# Tuning a minibinder against a Gp138 N-terminal domain protein

An arginine on one of the target's helices sat among acidic and amide side chains from both contacting helices of a 93-residue minibinder. The target was a phage protein Gp138 N-terminal domain-containing protein from Thalassospira, possibly just one domain of it.

Target sequence: MSEYFARSALMQAVKDRLEVKPDRPEIVIGRISEIPAESLPAISIYAPVDNMEPKGAFWEFDASVNLNIEVHCQVAEGWCAAAEQETQSIIFTLFADGSFRRLWKKPPSISIKQFVSDKGGPMVGEIITMSGELQRPRVISIDAGELQGIDIEQGAIDNESAG

Starting binder: GMTLKELLQELREQMYYARENLEEAVDDGDPEEEIRAIIEWYKAQLENIGEEMAEFAREEGDPEIARILSRAYRKAQRRFLKLKAEVLRRLRQ

Folding the sequences together gives this model.
Amino acid sequence: MSEYFARSALMQAVKDRLEVKPDRPEIVIGRISEIPAESLPAISIYAPVDNMEPKGAFWEFDASVNLNIEVHCQVAEGWCAAAEQETQSIIFTLFADGSFRRLWKKPPSISIKQFVSDKGGPMVGEIITMSGELQRPRVISIDAGELQGIDIEQGAIDNESAG
Amino acid sequence: GMTLKELLQELREQMYYARENLEEAVDDGDPEEEIRAIIEWYKAQLENIGEEMAEFAREEGDPEIARILSRAYRKAQRRFLKLKAEVLRRLRQ
């Protein structure tokens, strides 16, 4: 859990979640400038920028990420529909997973762009970019015993059996 | 899958984050549309945990576990409704 600020840990978690579906294209971590035609279709995952900024005076930091998931296709009739179908499957898979959703402080921005590459032969596909702030890495208990009108569960975080 | 303890802990954590993030958004003067989106985001997280609790209770087949989880979930629902009402009231000021 402490590694979700590391780009490699985030990307590996996404890869592991997506690979649960058995017929998904091969997933590679890292930005790839060339994929052999015999290896298409393929998915690459990279997060070229992350950022941590102090938030408030306490133990909390906002972490901003740009998670990129590229769907690579061979140039062939129907590639747009195939890329779109895979793109939608990826988004659905990740956002149907409560563990993945709970990583985000609020709804991330999602953009989808088509790309065309001619390095090593024509290649096309779509890039999903999920941009947003990750949930703070530390939960700070708030002692509300003296505050009237604040309905904070006194035992919700620190007094019940926690796993 | 999650254990009983993990389900209860996750519910508490999402309620804590909901309050913290909504209060911060209101204090920061965020647009109403964004604050309503955050409300719906945490509603969805709580509902997802409720669904996981229902599945866990079904798999366990123990009526006492089902009662514990149902009581915890209903308590969280009441608290979330109060938080939502408080947030929306502040937006009208």

That arginine was Arg102, and nearby the binder's Trp41 lay against the target loop running from Trp104 to Pro108. All structures and binding effects here came from computation, not measurement. Substitutions refer to the binder, and each trial was compared with the working design, the best one so far.

## Trial 1: W41Y+A44E

Introducing W41Y+A44E into helix 2 sharply decreased predicted affinity. Trp41 had packed against the target's Phe95, Arg101, Trp104, Lys106, Pro107 and Pro108 and hydrogen-bonded to the Trp104 backbone, while Ala44 only grazed Arg101. The variant could not be placed reliably. Tyrosine may have been a poor stand-in for the larger indole, though Glu44 could have contributed.

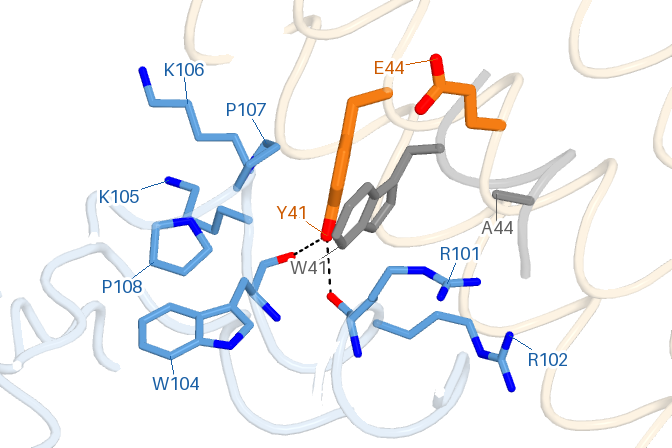
W41Y+A44E near target Arg101, Arg102 and Trp104 to Pro108, with old side chains gray, new ones orange and target residues blue. Throughout, dashed lines are the polar contacts of just the one model drawn; the description keeps to bonds found in a majority of the models.

## Trial 2: Q9V+N21W

Consider Q9V+N21W in helix 1, which worsened modelled binding. Gln9 had no consistent target contact, but Asn21 had rested on the target's Lys105 and hydrogen-bonded to Gln135. No dependable pose emerged, perhaps because tryptophan was too bulky for that polar spot.

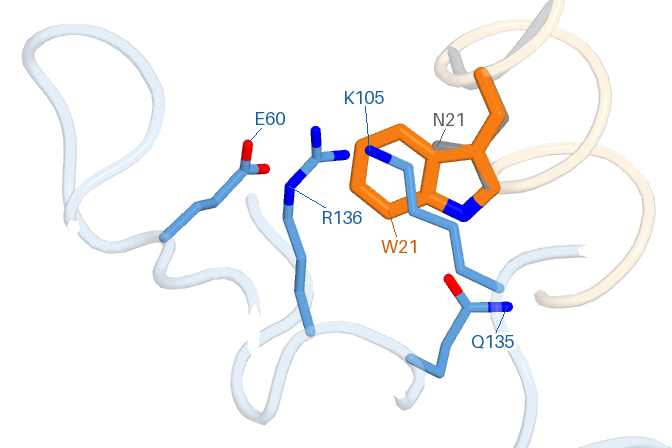
N21W on the earlier pose, near target Lys105, Gln135 and Arg136.

## Trial 3: E20S+D28A

In the E20S+D28A variant, predicted recognition was poorer than in the working design, and the binding mode was uncertain. Glu20 in helix 1 had formed a salt bridge with the target's Arg136, whereas Asp28 had no lasting contact. Serine is short and uncharged, so losing that bridge seemed the likelier cause.

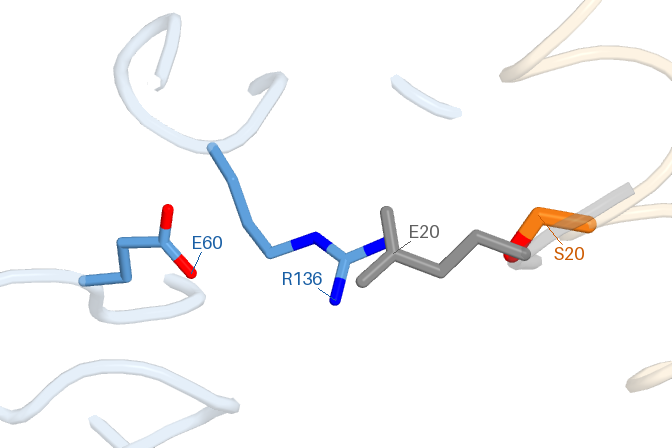
E20S beside target Glu60 and Arg136.

## Trial 4: Y17K+N21F

Helix 1 next received Y17K+N21F, and computed binding declined. Tyr17 had packed on the target's Gln135 and Val139, and Asn21 on Lys105. Without a trustworthy pose, I could only infer that lysine was unwelcome near the target's Arg136, or that phenylalanine missed Asn21's hydrogen bond.

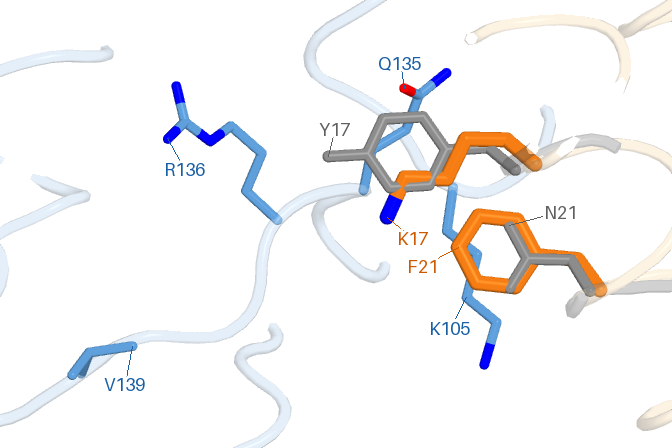
Y17K+N21F near target Lys105, Gln135, Arg136 and Val139.

## Trial 5: E24L+I49V

Introducing E24L+I49V greatly lowered predicted affinity and left the pose unresolved. Glu24 in helix 1 had bridged the target's Lys55 and Lys105, despite the like charge of Asp62 nearby. Ile49 in helix 2 had leaned on Arg102. Leucine cannot form salt bridges and valine has less reach, so either could have mattered.

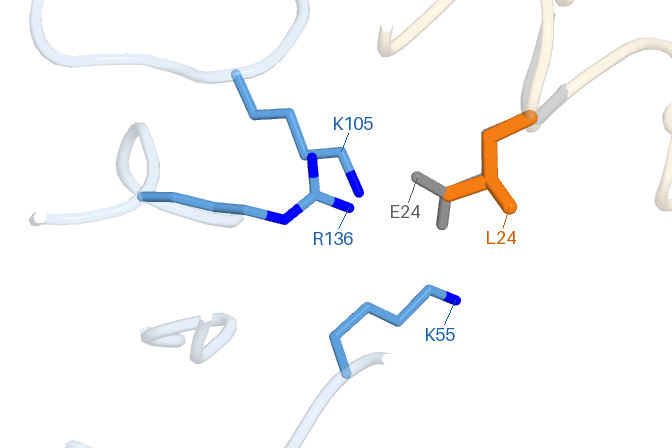
E24L on the earlier pose, near target Lys55, Lys105 and Arg136.

## Trial 6: Y16K+N48R

Y16K+N48R made modelled binding much worse, with no convincing placement. Tyr16 in helix 1 had contacted the target's Val139, while Asn48 in helix 2 had touched Arg101 and hydrogen-bonded to Arg102. Another arginine beside that pair would plausibly be repelled, although Lys16 was not tested separately.

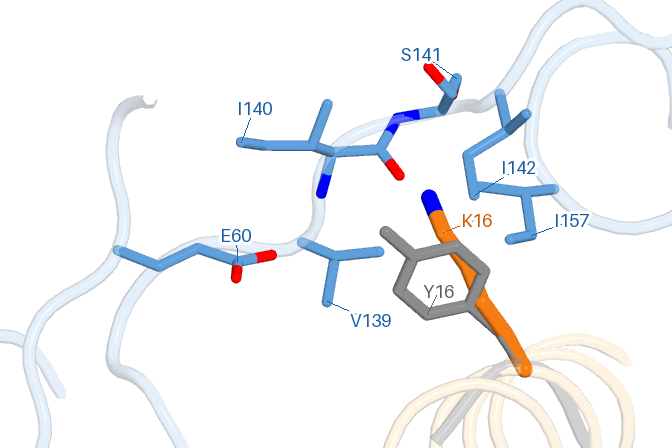
Y16K on the earlier pose, near target Val139 to Ile142.

## Trial 7: R12K+Y42W

With R12K+Y42W, predicted recognition fell below that of the working design. Arg12 in helix 1 had no stable contact, but Tyr42 in helix 2 had hydrogen-bonded to the target's Gln135 and Lys105 backbone. Tryptophan may have crowded that space, though no reliable pose was available to check.

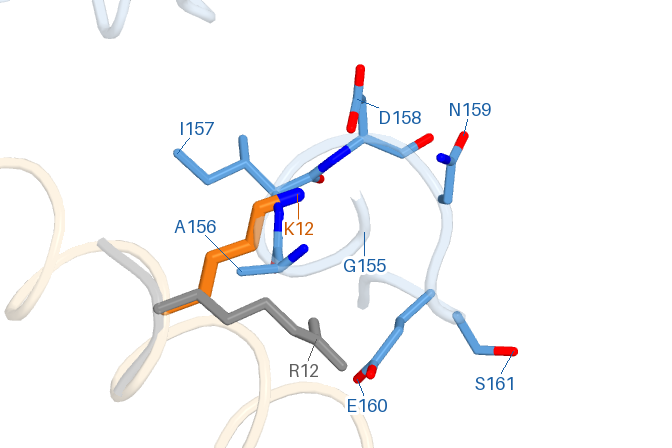
R12K on the earlier pose, near target Gly155 to Ser161.

## Trial 8: E13T+Y16A

The next change was E13T+Y16A, and predicted binding improved. Glu13 had made no regular contact, and Tyr16 had lain on the target's Val139. Their smaller replacements only brushed Arg138 and Ile140, but the binder shifted: Arg12 now reached the target's Ile142, and Tyr17 packed on Arg138 and hydrogen-bonded to the Arg136 backbone. Trimming helix 1 probably let it settle better along this loop. This became the working design.

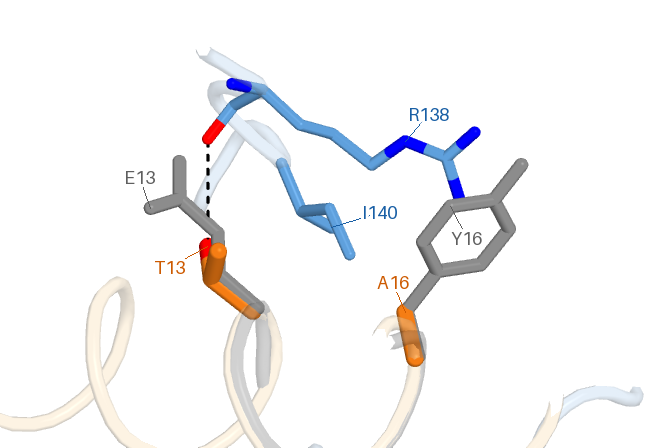
E13T+Y16A near target Arg138 and Ile140, with the old binder laid onto the new pose.

## Trial 9: D30S+Q45V

Introducing D30S+Q45V reduced predicted affinity. Asp30, in a binder loop, had skimmed the target's Lys106, and serine lost that touch. In helix 2, Val45 still packed on Arg102 but could not keep Gln45's hydrogen bond to Arg101, a likely cost. The pose also moved, breaking the binder's Arg12 contact with Ile142 and its Glu20 salt bridge with Arg138.

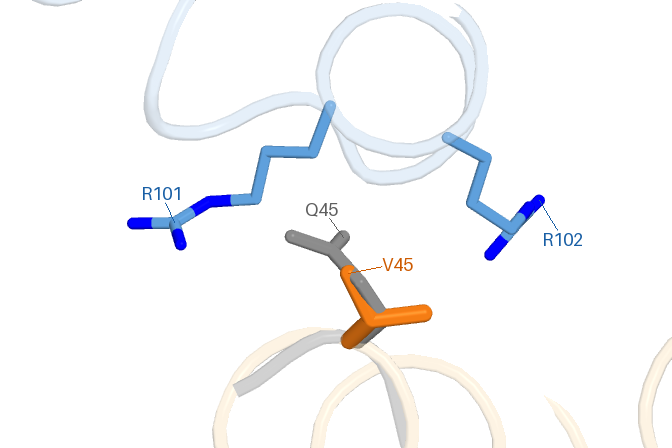
Q45V near target Arg101 and Arg102, with the old binder laid onto the new pose.

## Trial 10: N21M+W41E

Consider N21M+W41E, which severely weakened modelled binding and gave no credible pose. Asn21 had hydrogen-bonded to the target's Lys105 backbone, which methionine's side chain could not be expected to do. Glutamate replaced Trp41's broad ring with a charge facing Phe95, Pro107 and Pro108, probably the greater loss.

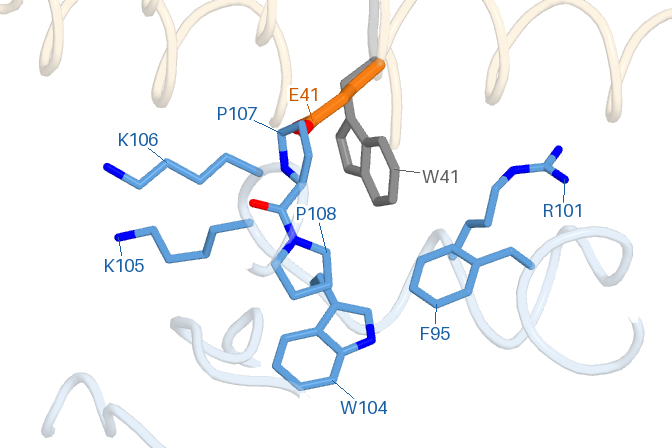
W41E on the earlier pose, near target Phe95, Arg101 and Trp104 to Pro108.

## Trial 11: E10A+A37D

In the E10A+A37D variant, predicted recognition roughly equalled that of the working design, which was kept. Alanine gave up Glu10's packing and salt bridge with the target's Arg102, while position 37 in helix 2 just grazed Pro107 either way. The bridge seemed dispensable, perhaps because the binder's Glu52 could also pair with Arg102.

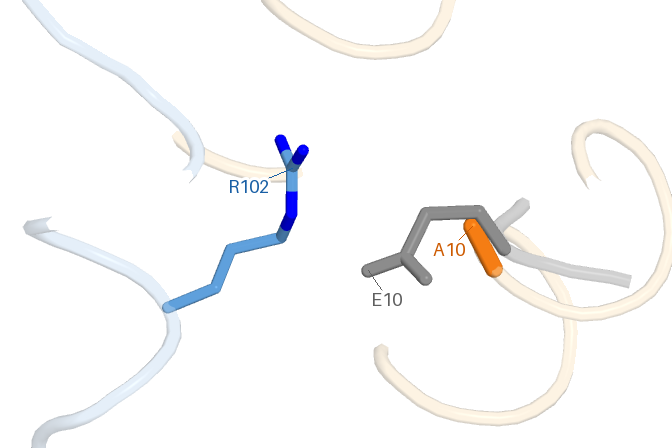
E10A beside target Arg102.

## Trial 12: Y17F+E24T

Y17F+E24T brought a decline in computed binding. Phe17 still packed on the target's Gln135 and Arg138 but lacked tyrosine's hydrogen bonds to the Arg136 and Arg138 backbone. Thr24 lost the salt bridges to Lys55 and Lys105. In the shifted pose, the binder's Tyr42 gained packing on Lys105, but Arg12 left Ile142 and Glu20 approached the target's like-charged Glu60. Either loss of polar contacts could explain the decline.

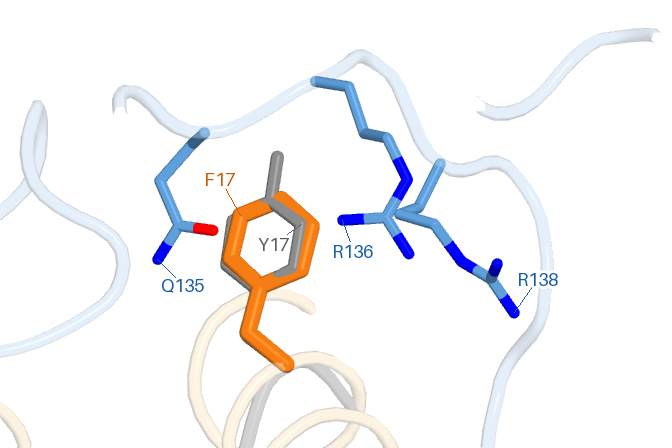
Y17F near target Gln135, Arg136 and Arg138, with the old binder laid onto the new pose.

## Trial 13: Y17N+Q45N

Introducing Y17N+Q45N increased predicted affinity. Asn17 traded tyrosine's backbone hydrogen bonds for bonds to the target's Gln135 and Arg138. Asn45 kept glutamine's hydrogen bond to Arg101 and its packing on Arg102. As the pose adjusted, the binder's Trp41 backbone also bonded to Arg101. Compact amides may have allowed a closer fit while preserving hydrogen bonding, and both were carried forward.

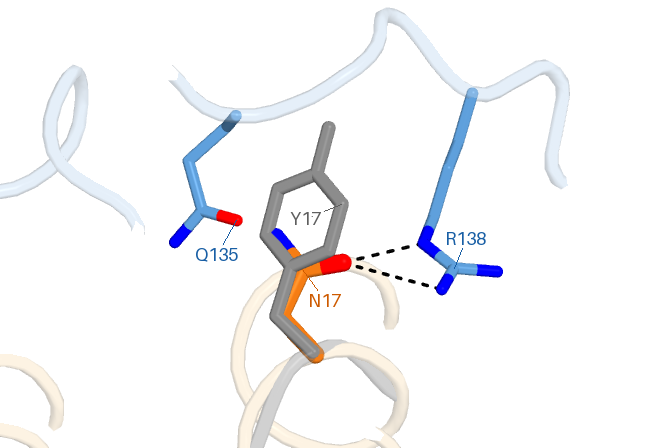
Y17N near target Gln135 and Arg138, with the old binder laid onto the new pose.

## Trial 14: R12A+A44V

R12A+A44V strengthened modelled binding. Arg12 had by now formed a salt bridge with the target's Glu146; with alanine there, the binder shifted and position 12 packed on Ile140. Val44 rested against Arg101, which alanine had hardly reached. Both added nonpolar contact, so neither could take sole credit. This became the working design.

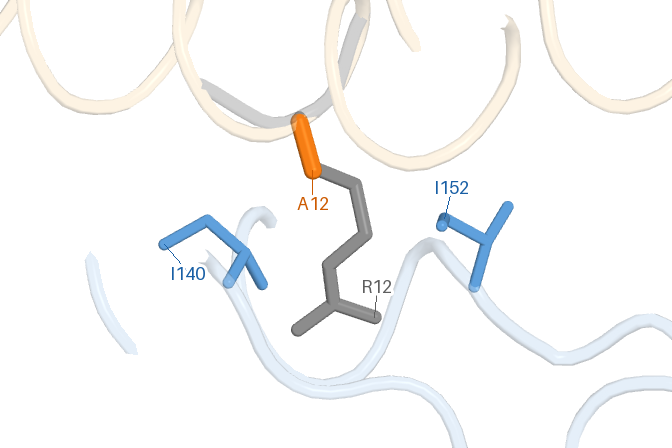
R12A near target Ile140 and Ile152, with the old binder laid onto the new pose.

## Trial 15: N21D+Y42D

With N21D+Y42D, predicted recognition about matched that of the working design, which stayed in place. Asp21 kept asparagine's packing on the target's Lys105, adding a salt bridge to it and a hydrogen bond to Gln135. Asp42 lost tyrosine's bonds to those same residues, and a shift pulled the binder's Glu10 and Gln14 out of packing with Arg102. Gains and losses may have cancelled.

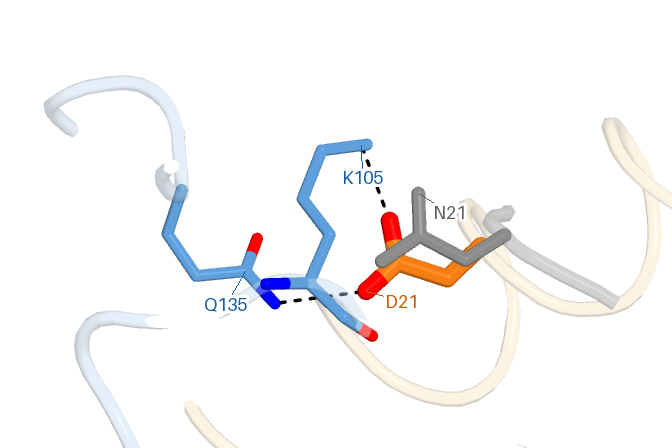
N21D beside target Lys105 and Gln135.

## Trial 16: T13N+W41L

The binder then received T13N+W41L, and computed binding dropped steeply. Asn13 retained threonine's packing on the target's Arg138 and added a bond to its backbone. Leu41, however, touched only Lys106 and Pro107, losing Phe95, Arg101, Trp104, Pro108 and tryptophan's hydrogen bonds. The binder moved, and Asn45 lost its bond to Arg101. New contacts from its Gln14 and Tyr42 to Gln135, and Asp30 to Lys106, apparently could not replace the indole.

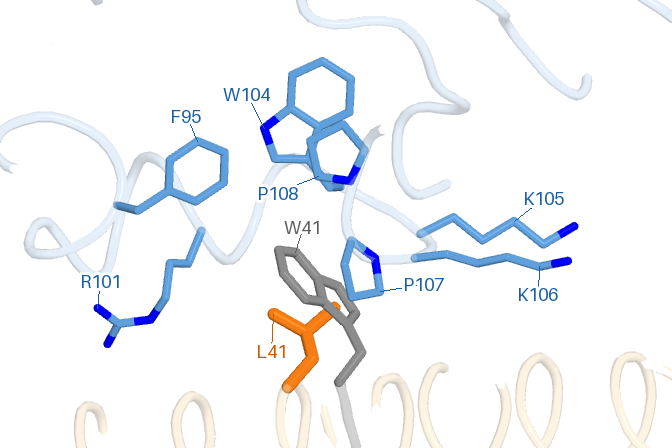
W41L near target Phe95, Arg101 and Trp104 to Pro108.

## What this target wants from a binder

The best design came from trial 14 and carried R12A+E13T+Y16A+Y17N+A44V+Q45N. It was predicted to bind far better than the start, with a confidently modelled interface.

Final binder: GMTLKELLQELATQMANARENLEEAVDDGDPEEEIRAIIEWYKVNLENIGEEMAEFAREEGDPEIARILSRAYRKAQRRFLKLKAEVLRRLRQ

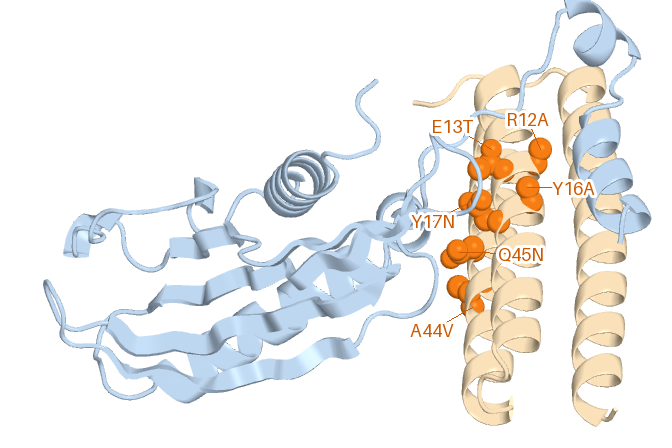
The final complex, with the target pale blue, the binder pale orange and side chains that differ from the start as orange spheres.

Substitutions came in pairs, so individual preferences remained inferences. Above all, the predictions favored Trp41 against the target's Phe95 and Trp104 to Pro108 loop; every variant replacing it fared far worse. Around Arg101 and Arg102, they favored nonpolar packing from the binder's Val44 and Ile49, an amide at 45, and Glu52 as a charge partner, while Glu10 appeared optional.

On helix 1, they favored small residues at 12, 13 and 16 along the target's Arg138 to Ile140, with Lys5 and Gln9 bonding to the backbone of Ile142 and Ile140, respectively. Position 17 suited a compact hydrogen-bonding side chain, and 21 a small polar or acidic one. Glutamates at 20 and 24 complemented the target's Arg136 and Arg138, and Lys55 and Lys105.

The predictions argued against large hydrophobic residues at 21, new positive charges at 16, 17 or 48, and removing the acids at 20 and 24 or the hydrogen-bonding groups at 17 and 45.